Side-chain substitutions in a minibinder against a YCII-related domain-containing protein

We began with a helical minibinder of 85 residues, modelled against a mostly helical patch of its target, a YCII-related domain-containing protein.

Target sequence: MARFVVELVFGDNVDDRLAARPAHRDYLATLVDQGRLLVSGPYTDQSGAVLVYEVADEAELRELLAADPYTPAGVVAETRVHEWQTVMGSWLKD

Starting binder: SRPLSQEEFKQLLDRIIELAKKIGTKDAQDLAKYIEKHYADFLEIAKIKPGKTLEEYGRILAKFFANDPKKLKVFEEIMGEIINQ

The binder's second helix lay across the target's Leu18, Arg21, Pro22, Arg25 and Asp26. The following loop reached target Val14 and Asp15, and the third helix met the stretch from Asp15 to Pro22. All structures and binding effects here were predicted by computation, and none was measured. Each step altered the best design so far, which we will call the current lead.

1. D41A removed a carboxylate from the binder's second helix, where Asp41 had rested against target Arg25 in a salt bridge. The substitution was predicted to make a far poorer binder than the current lead, and was dropped. No reliable pose emerged, but alanine presumably left the arginine without its charged partner.

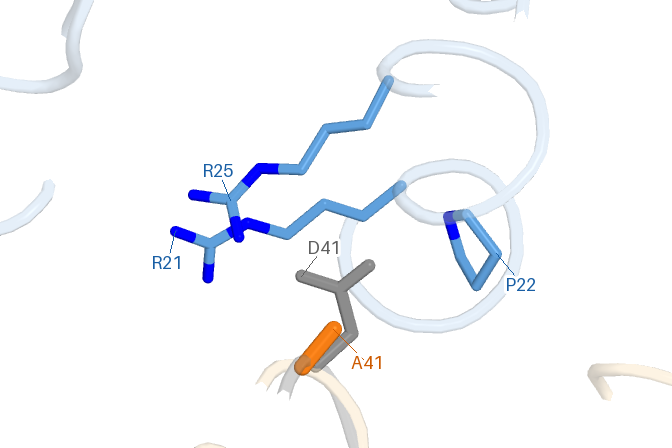
D41A is overlaid on the earlier pose, with the old side chain gray, the new one orange, and target Arg21, Pro22 and Arg25 blue. In every panel, a dashed line is a polar contact in that particular model; the text counts only contacts that most of the models share.

2. F64Q replaced a third-helix ring that covered target Leu18, Ala19 and Pro22. With glutamine there, modelled binding appeared diminished, and the lead stood. The variant could not be placed with confidence, though a polar amide was probably a poor match for this nonpolar patch.

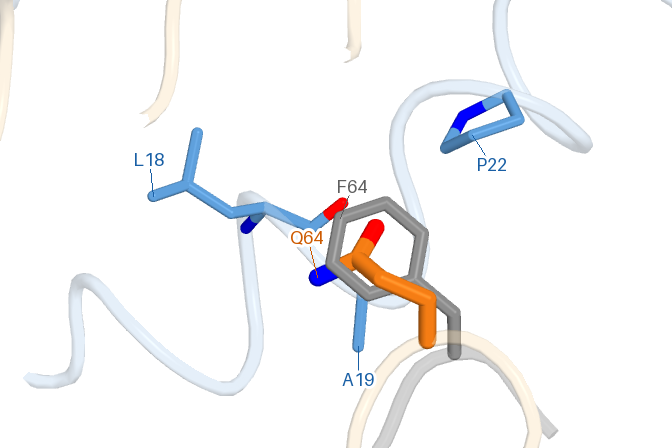
F64Q is shown beside target Leu18, Ala19 and Pro22.

3. K37Y and I48Q came together in the second helix. Lys37 had paired with target Asp26, while Ile48 touched target Leu18 and Gln46. In this binder, the pair sharply reduced predicted binding and was discarded. The pose was uncertain, and lost charge, lost hydrophobic contact or both could have been responsible.

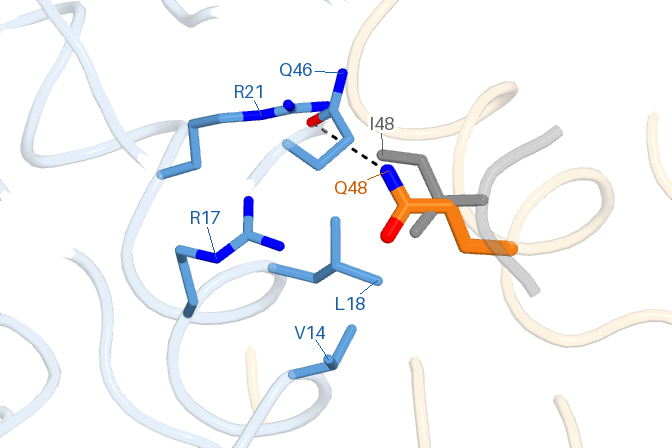
I48Q is shown near target Val14, Leu18, Arg21 and Gln46.

4. I48V shortened that same isoleucine, and K49L replaced the neighbouring loop lysine, which lay against target Val14, Asp15 and Leu18 and formed a salt bridge with Asp15. The pair was predicted to leave binding about unchanged, so the lead stayed. Both new residues touched Leu18, and Leu49 also met Asp15. The lost salt bridge and contacts with Val14 and Gln46 seemed either dispensable or compensated.

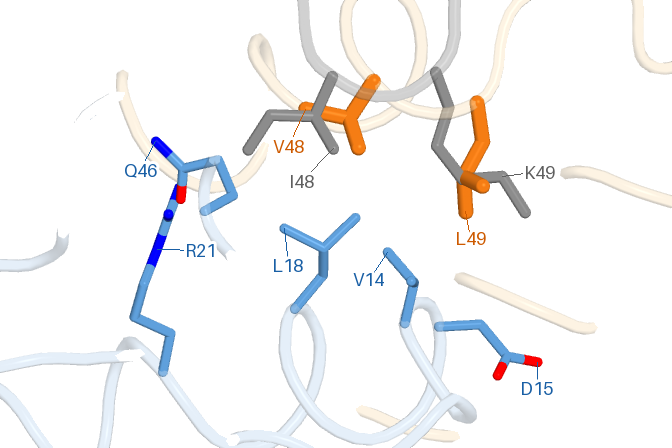
I48V and K49L are shown with target Val14, Asp15, Leu18 and Gln46.

5. H38L and E44Q altered the second helix, where His38 had leaned on target Pro22 and hydrogen-bonded to Asp26, and Glu44 had paired with target Arg21. In their presence, computed binding appeared greatly diminished, and neither was kept. There was no dependable pose. Leucine could not supply that hydrogen bond, nor glutamine that charge, and either loss may have mattered.

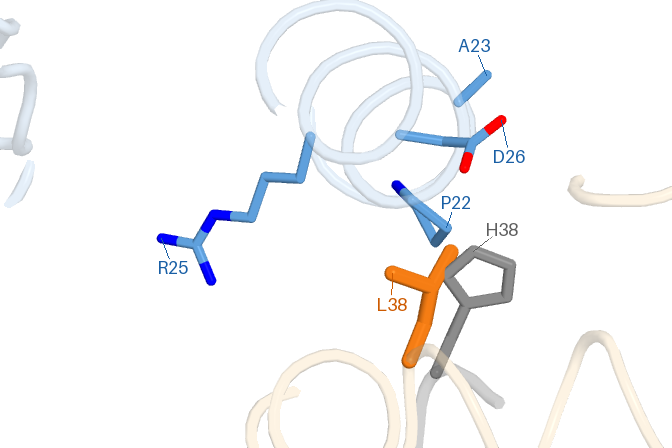
H38L is shown facing target Pro22, Ala23, Arg25 and Asp26.

6. E44D shortened the binder's acidic partner for target Arg21 by a methylene group. This boosted predicted binding, and the variant became the current lead. Asp44 retained the salt bridge and also settled against the arginine, suggesting that the shorter side chain delivered the same charge with a closer fit.

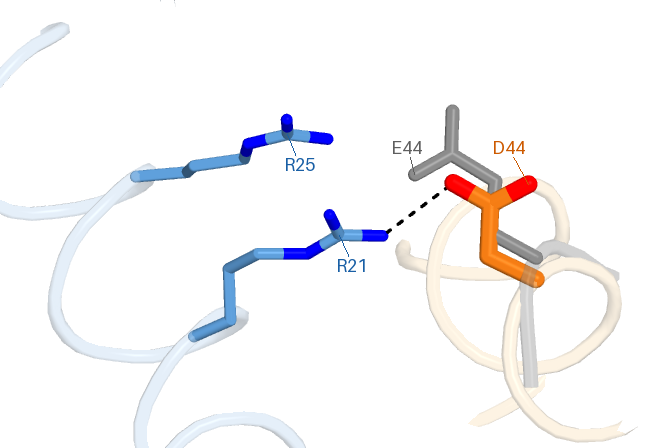
E44D is shown with target Arg21 and Arg25.

7. H38Y and D41F put large rings on the second helix. His38 had contacted target Pro22 and Asp26, while Asp41 now bridged target Arg21 and Arg25. The result was predicted to be a far poorer binder than the current lead, and was set aside. It had no trustworthy pose. Losing Asp41 echoed the first step, although the two substitutions were not separated here.

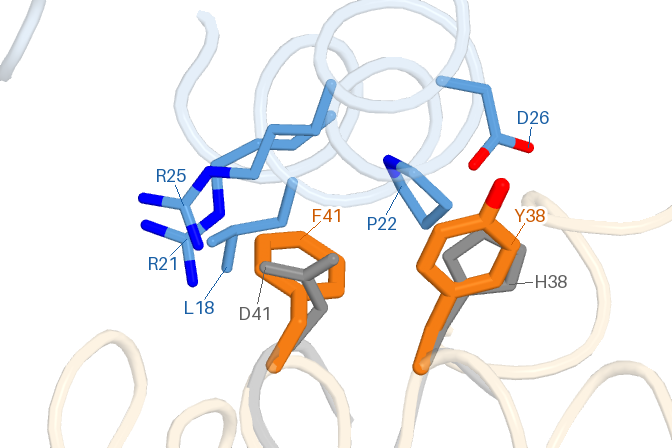
H38Y and D41F are overlaid on the earlier pose near target Arg21, Pro22, Arg25 and Asp26.

8. L13I changed a first-helix residue with no steady target contact, and I45V trimmed a second-helix residue that only grazed target Leu18. With both present, modelled binding appeared enhanced, and both were carried forward. Ile13 still made no lasting contact and Val45 still grazed Leu18, so the contacts did not explain the gain.

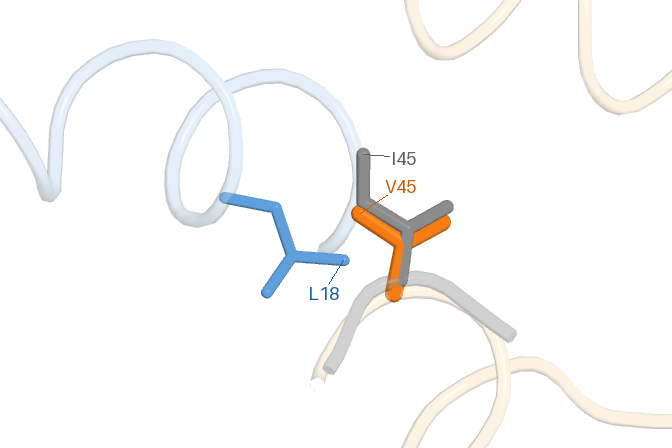
I45V is shown next to target Leu18.

9. F64G stripped away the binder side chain covering target Leu18, Ala19 and Pro22. It greatly reduced predicted binding, and Phe64 stayed. Glycine merely brushed Ala19, and neighbouring contacts shifted: binder Tyr34 now met Pro22, for example, while binder Lys63 stopped resting on target Asp15. Uncovering the nonpolar patch was the likely cost, and glycine may also have loosened the helix.

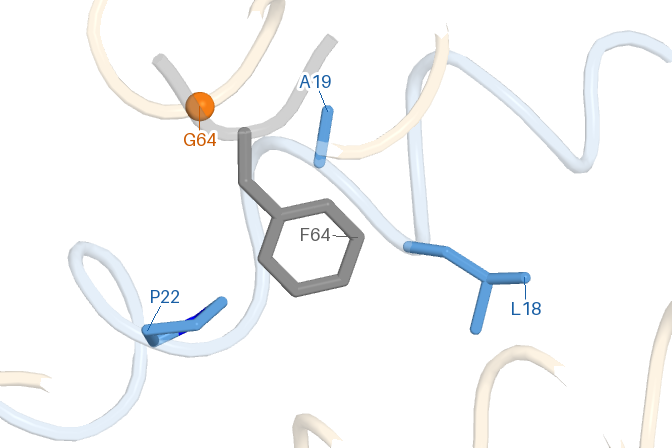
F64G is shown opposite target Leu18, Ala19 and Pro22.

10. K63Y replaced a third-helix lysine that ran along target Asp15 and formed a salt bridge with Asp16. Against the current lead, it was predicted to give a much poorer binder, and was dropped. Tyrosine touched target Asp15 and Ala19, but that packing apparently could not replace a positive charge beside these acids.

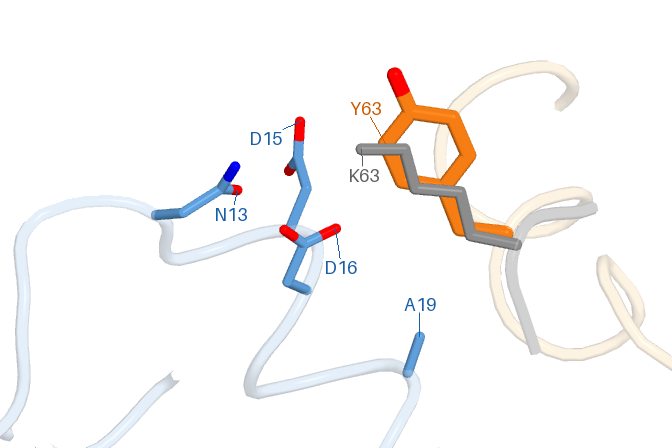
K63Y is shown with target Asn13, Asp15, Asp16 and Ala19.

11. K49I exchanged the loop lysine that touched target Val14 and Leu18 and paired with Asp15, while E77A changed a fourth-helix residue without steady target contact. Computed binding appeared enhanced, and both entered the current lead. Ile49 preserved the packing, Ala77 stayed out of steady contact, and binder Lys63 took over the salt bridge to Asp15. That division of labour may have helped, as might removing a negative charge, so neither substitution could take sole credit.

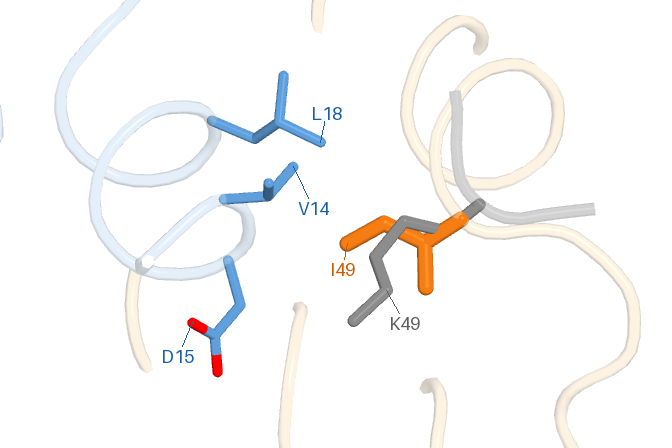
K49I is shown against target Val14, Asp15 and Leu18.

12. I49L moved the branch point of the loop side chain resting on target Val14, Asp15 and Leu18. It did not appreciably alter predicted binding, and Ile49 remained. Leucine reached the same residues, suggesting that this spot accepted either aliphatic shape.

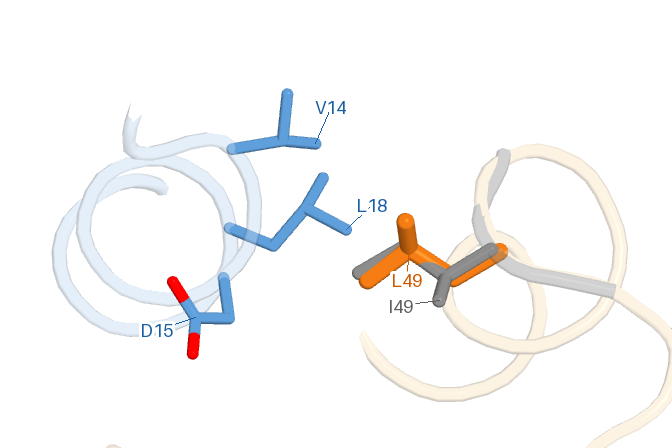
I49L is shown beside target Val14, Asp15 and Leu18.

13. Y34L replaced a second-helix ring that skimmed target Pro22 and Ala23, and K63N replaced the lysine bridging target Asp15 and Asp16. Together they were predicted to make a far poorer binder, and the lead held. Leu34 had no steady contact, and binder Asp41 lost its contact with Pro22. Asn63 hydrogen-bonded to Asp16 and touched target Ala19, probably a weak exchange for salt bridges, as K63Y had also suggested.

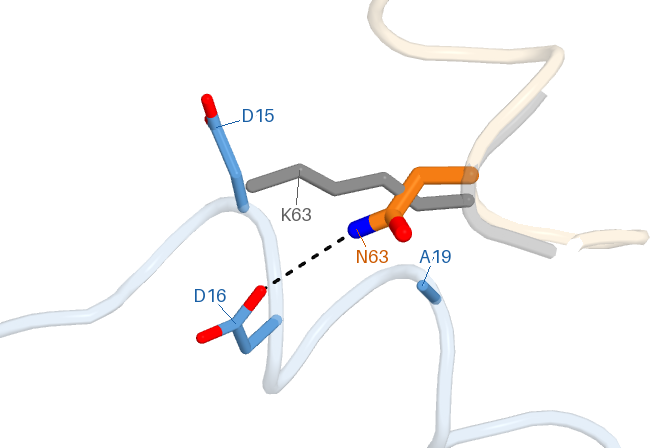
K63N is shown near target Asp15, Asp16 and Ala19.

14. D41E lengthened the binder acid that bridged target Arg21 and Arg25 and touched Pro22, while I60H changed a third-helix residue that grazed target Asp15. Modelled binding appeared greatly diminished, and neither was retained. Glu41 kept Pro22 and Arg25 but lost Arg21. His60 lay against Asp15 with a hydrogen bond, while binder Ile49 lost contact there. A misplaced carboxylate or crowding near the loop could have been the cause.

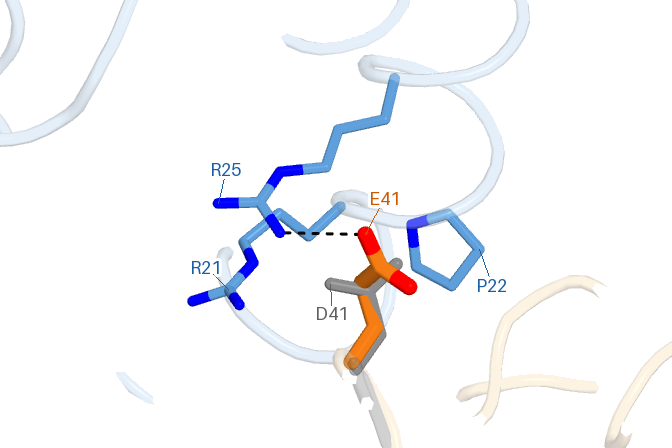
D41E is shown with target Arg21, Pro22 and Arg25.

15. Y34I and H38Y changed the binder tyrosine skimming target Pro22 and Ala23 and the histidine contacting Pro22 and Asp26. They made little difference to predicted binding and were not adopted. Ile34 made no lasting contact, while Tyr38 rested on Pro22 and Asp26 and kept the hydrogen bond to Asp26. Tyrosine thus seemed able to do histidine's job, pointing to D41F as the likelier problem in step 7.

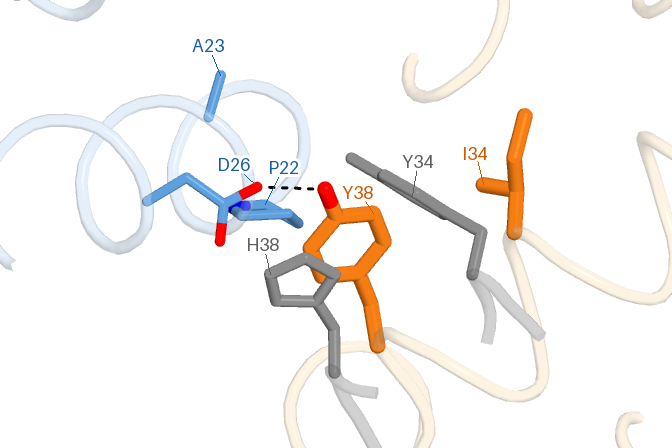
Y34I and H38Y are shown by target Pro22, Ala23 and Asp26.

16. D41Q and K63M neutralized the binder's partners for target Arg21 and Arg25 and for target Asp15 and Asp16, respectively. The variant was predicted to bind far more poorly than the current lead, and was discarded. Its placement was uncertain, but the result fitted the earlier losses of charge at each position.

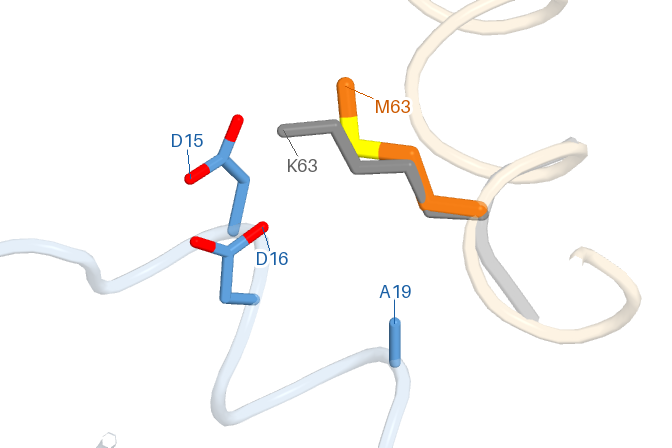
K63M is overlaid on the earlier pose beside target Asp15, Asp16 and Ala19.

17. H38L replaced the binder histidine contacting target Pro22 and Asp26, and I49Y enlarged the loop residue over target Val14, Asp15 and Leu18. In their presence, computed binding appeared much diminished, and the lead stood. No convincing pose formed. Both variants containing Leu38 had now fared badly, hinting that the hydrogen bond mattered, although the bulk of Tyr49 could also have interfered.

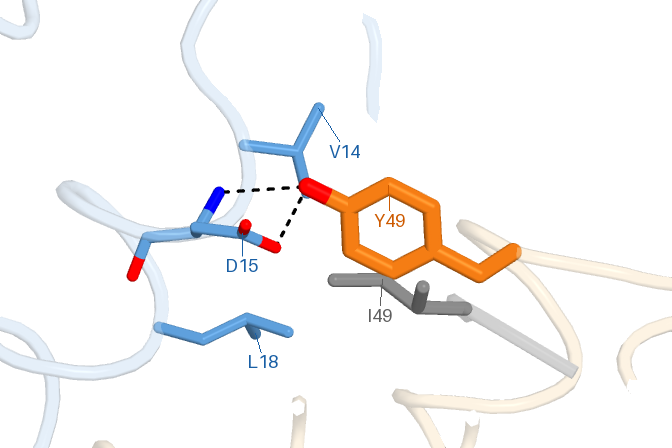
I49Y is shown with target Val14, Asp15 and Leu18.

18. Y34E and F64R put charges in place of binder rings, one skimming target Pro22 and Ala23 and the other covering Leu18, Ala19 and Pro22. They strongly reduced predicted binding and were dropped. Glu34 only brushed Pro22, while Arg64 touched Ala19 and Pro22 and hydrogen-bonded to the backbone of Leu18. A charge probably suited that nonpolar patch poorly, though Y34E may have contributed.

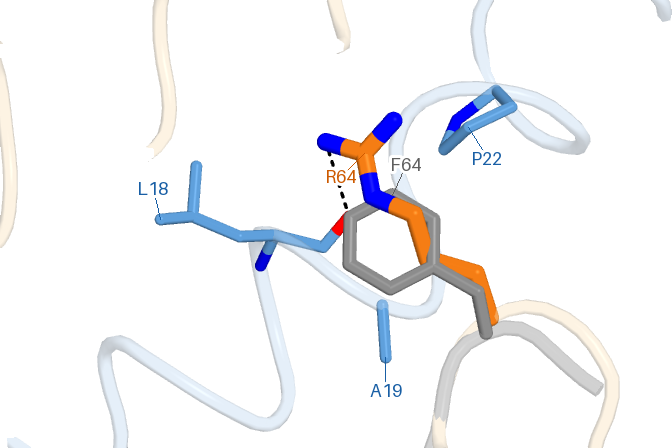
F64R is shown near target Leu18, Ala19 and Pro22.

The best design overall was the lead from step 11, carrying L13I, E44D, I45V, K49I and E77A. It was predicted to bind far better than the start, with a confidently modelled interface.

Final binder: SRPLSQEEFKQLIDRIIELAKKIGTKDAQDLAKYIEKHYADFLDVAKIIPGKTLEEYGRILAKFFANDPKKLKVFEAIMGEIINQ

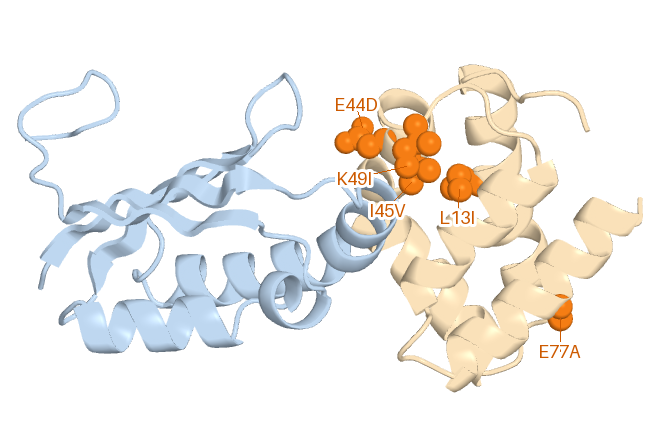
The final complex is shown with the target pale blue, the binder pale orange, and side chains that differ from the start as orange spheres.

So what did this target want from a binder? The predictions favored a nonpolar centre flanked by matching charges. At the centre, binder Phe64 covered target Leu18, Ala19 and Pro22. On one side, short acids at binder positions 41 and 44 served the target's Arg21 and Arg25, and on the other, binder Lys63 served Asp15 and Asp16.

Around them, the models favored aliphatic side chains at binder positions 48 and 49, near target Leu18, and a hydrogen-bonding ring, histidine or tyrosine, at position 38. Binder Lys37 paired with target Asp26, though its value was never isolated. The clearest things to avoid were removing the charge at 41 or 63 and making 64 polar or tiny. Leucine at 38 and a longer acid at 41 also looked unfavorable, but only on the evidence of paired substitutions.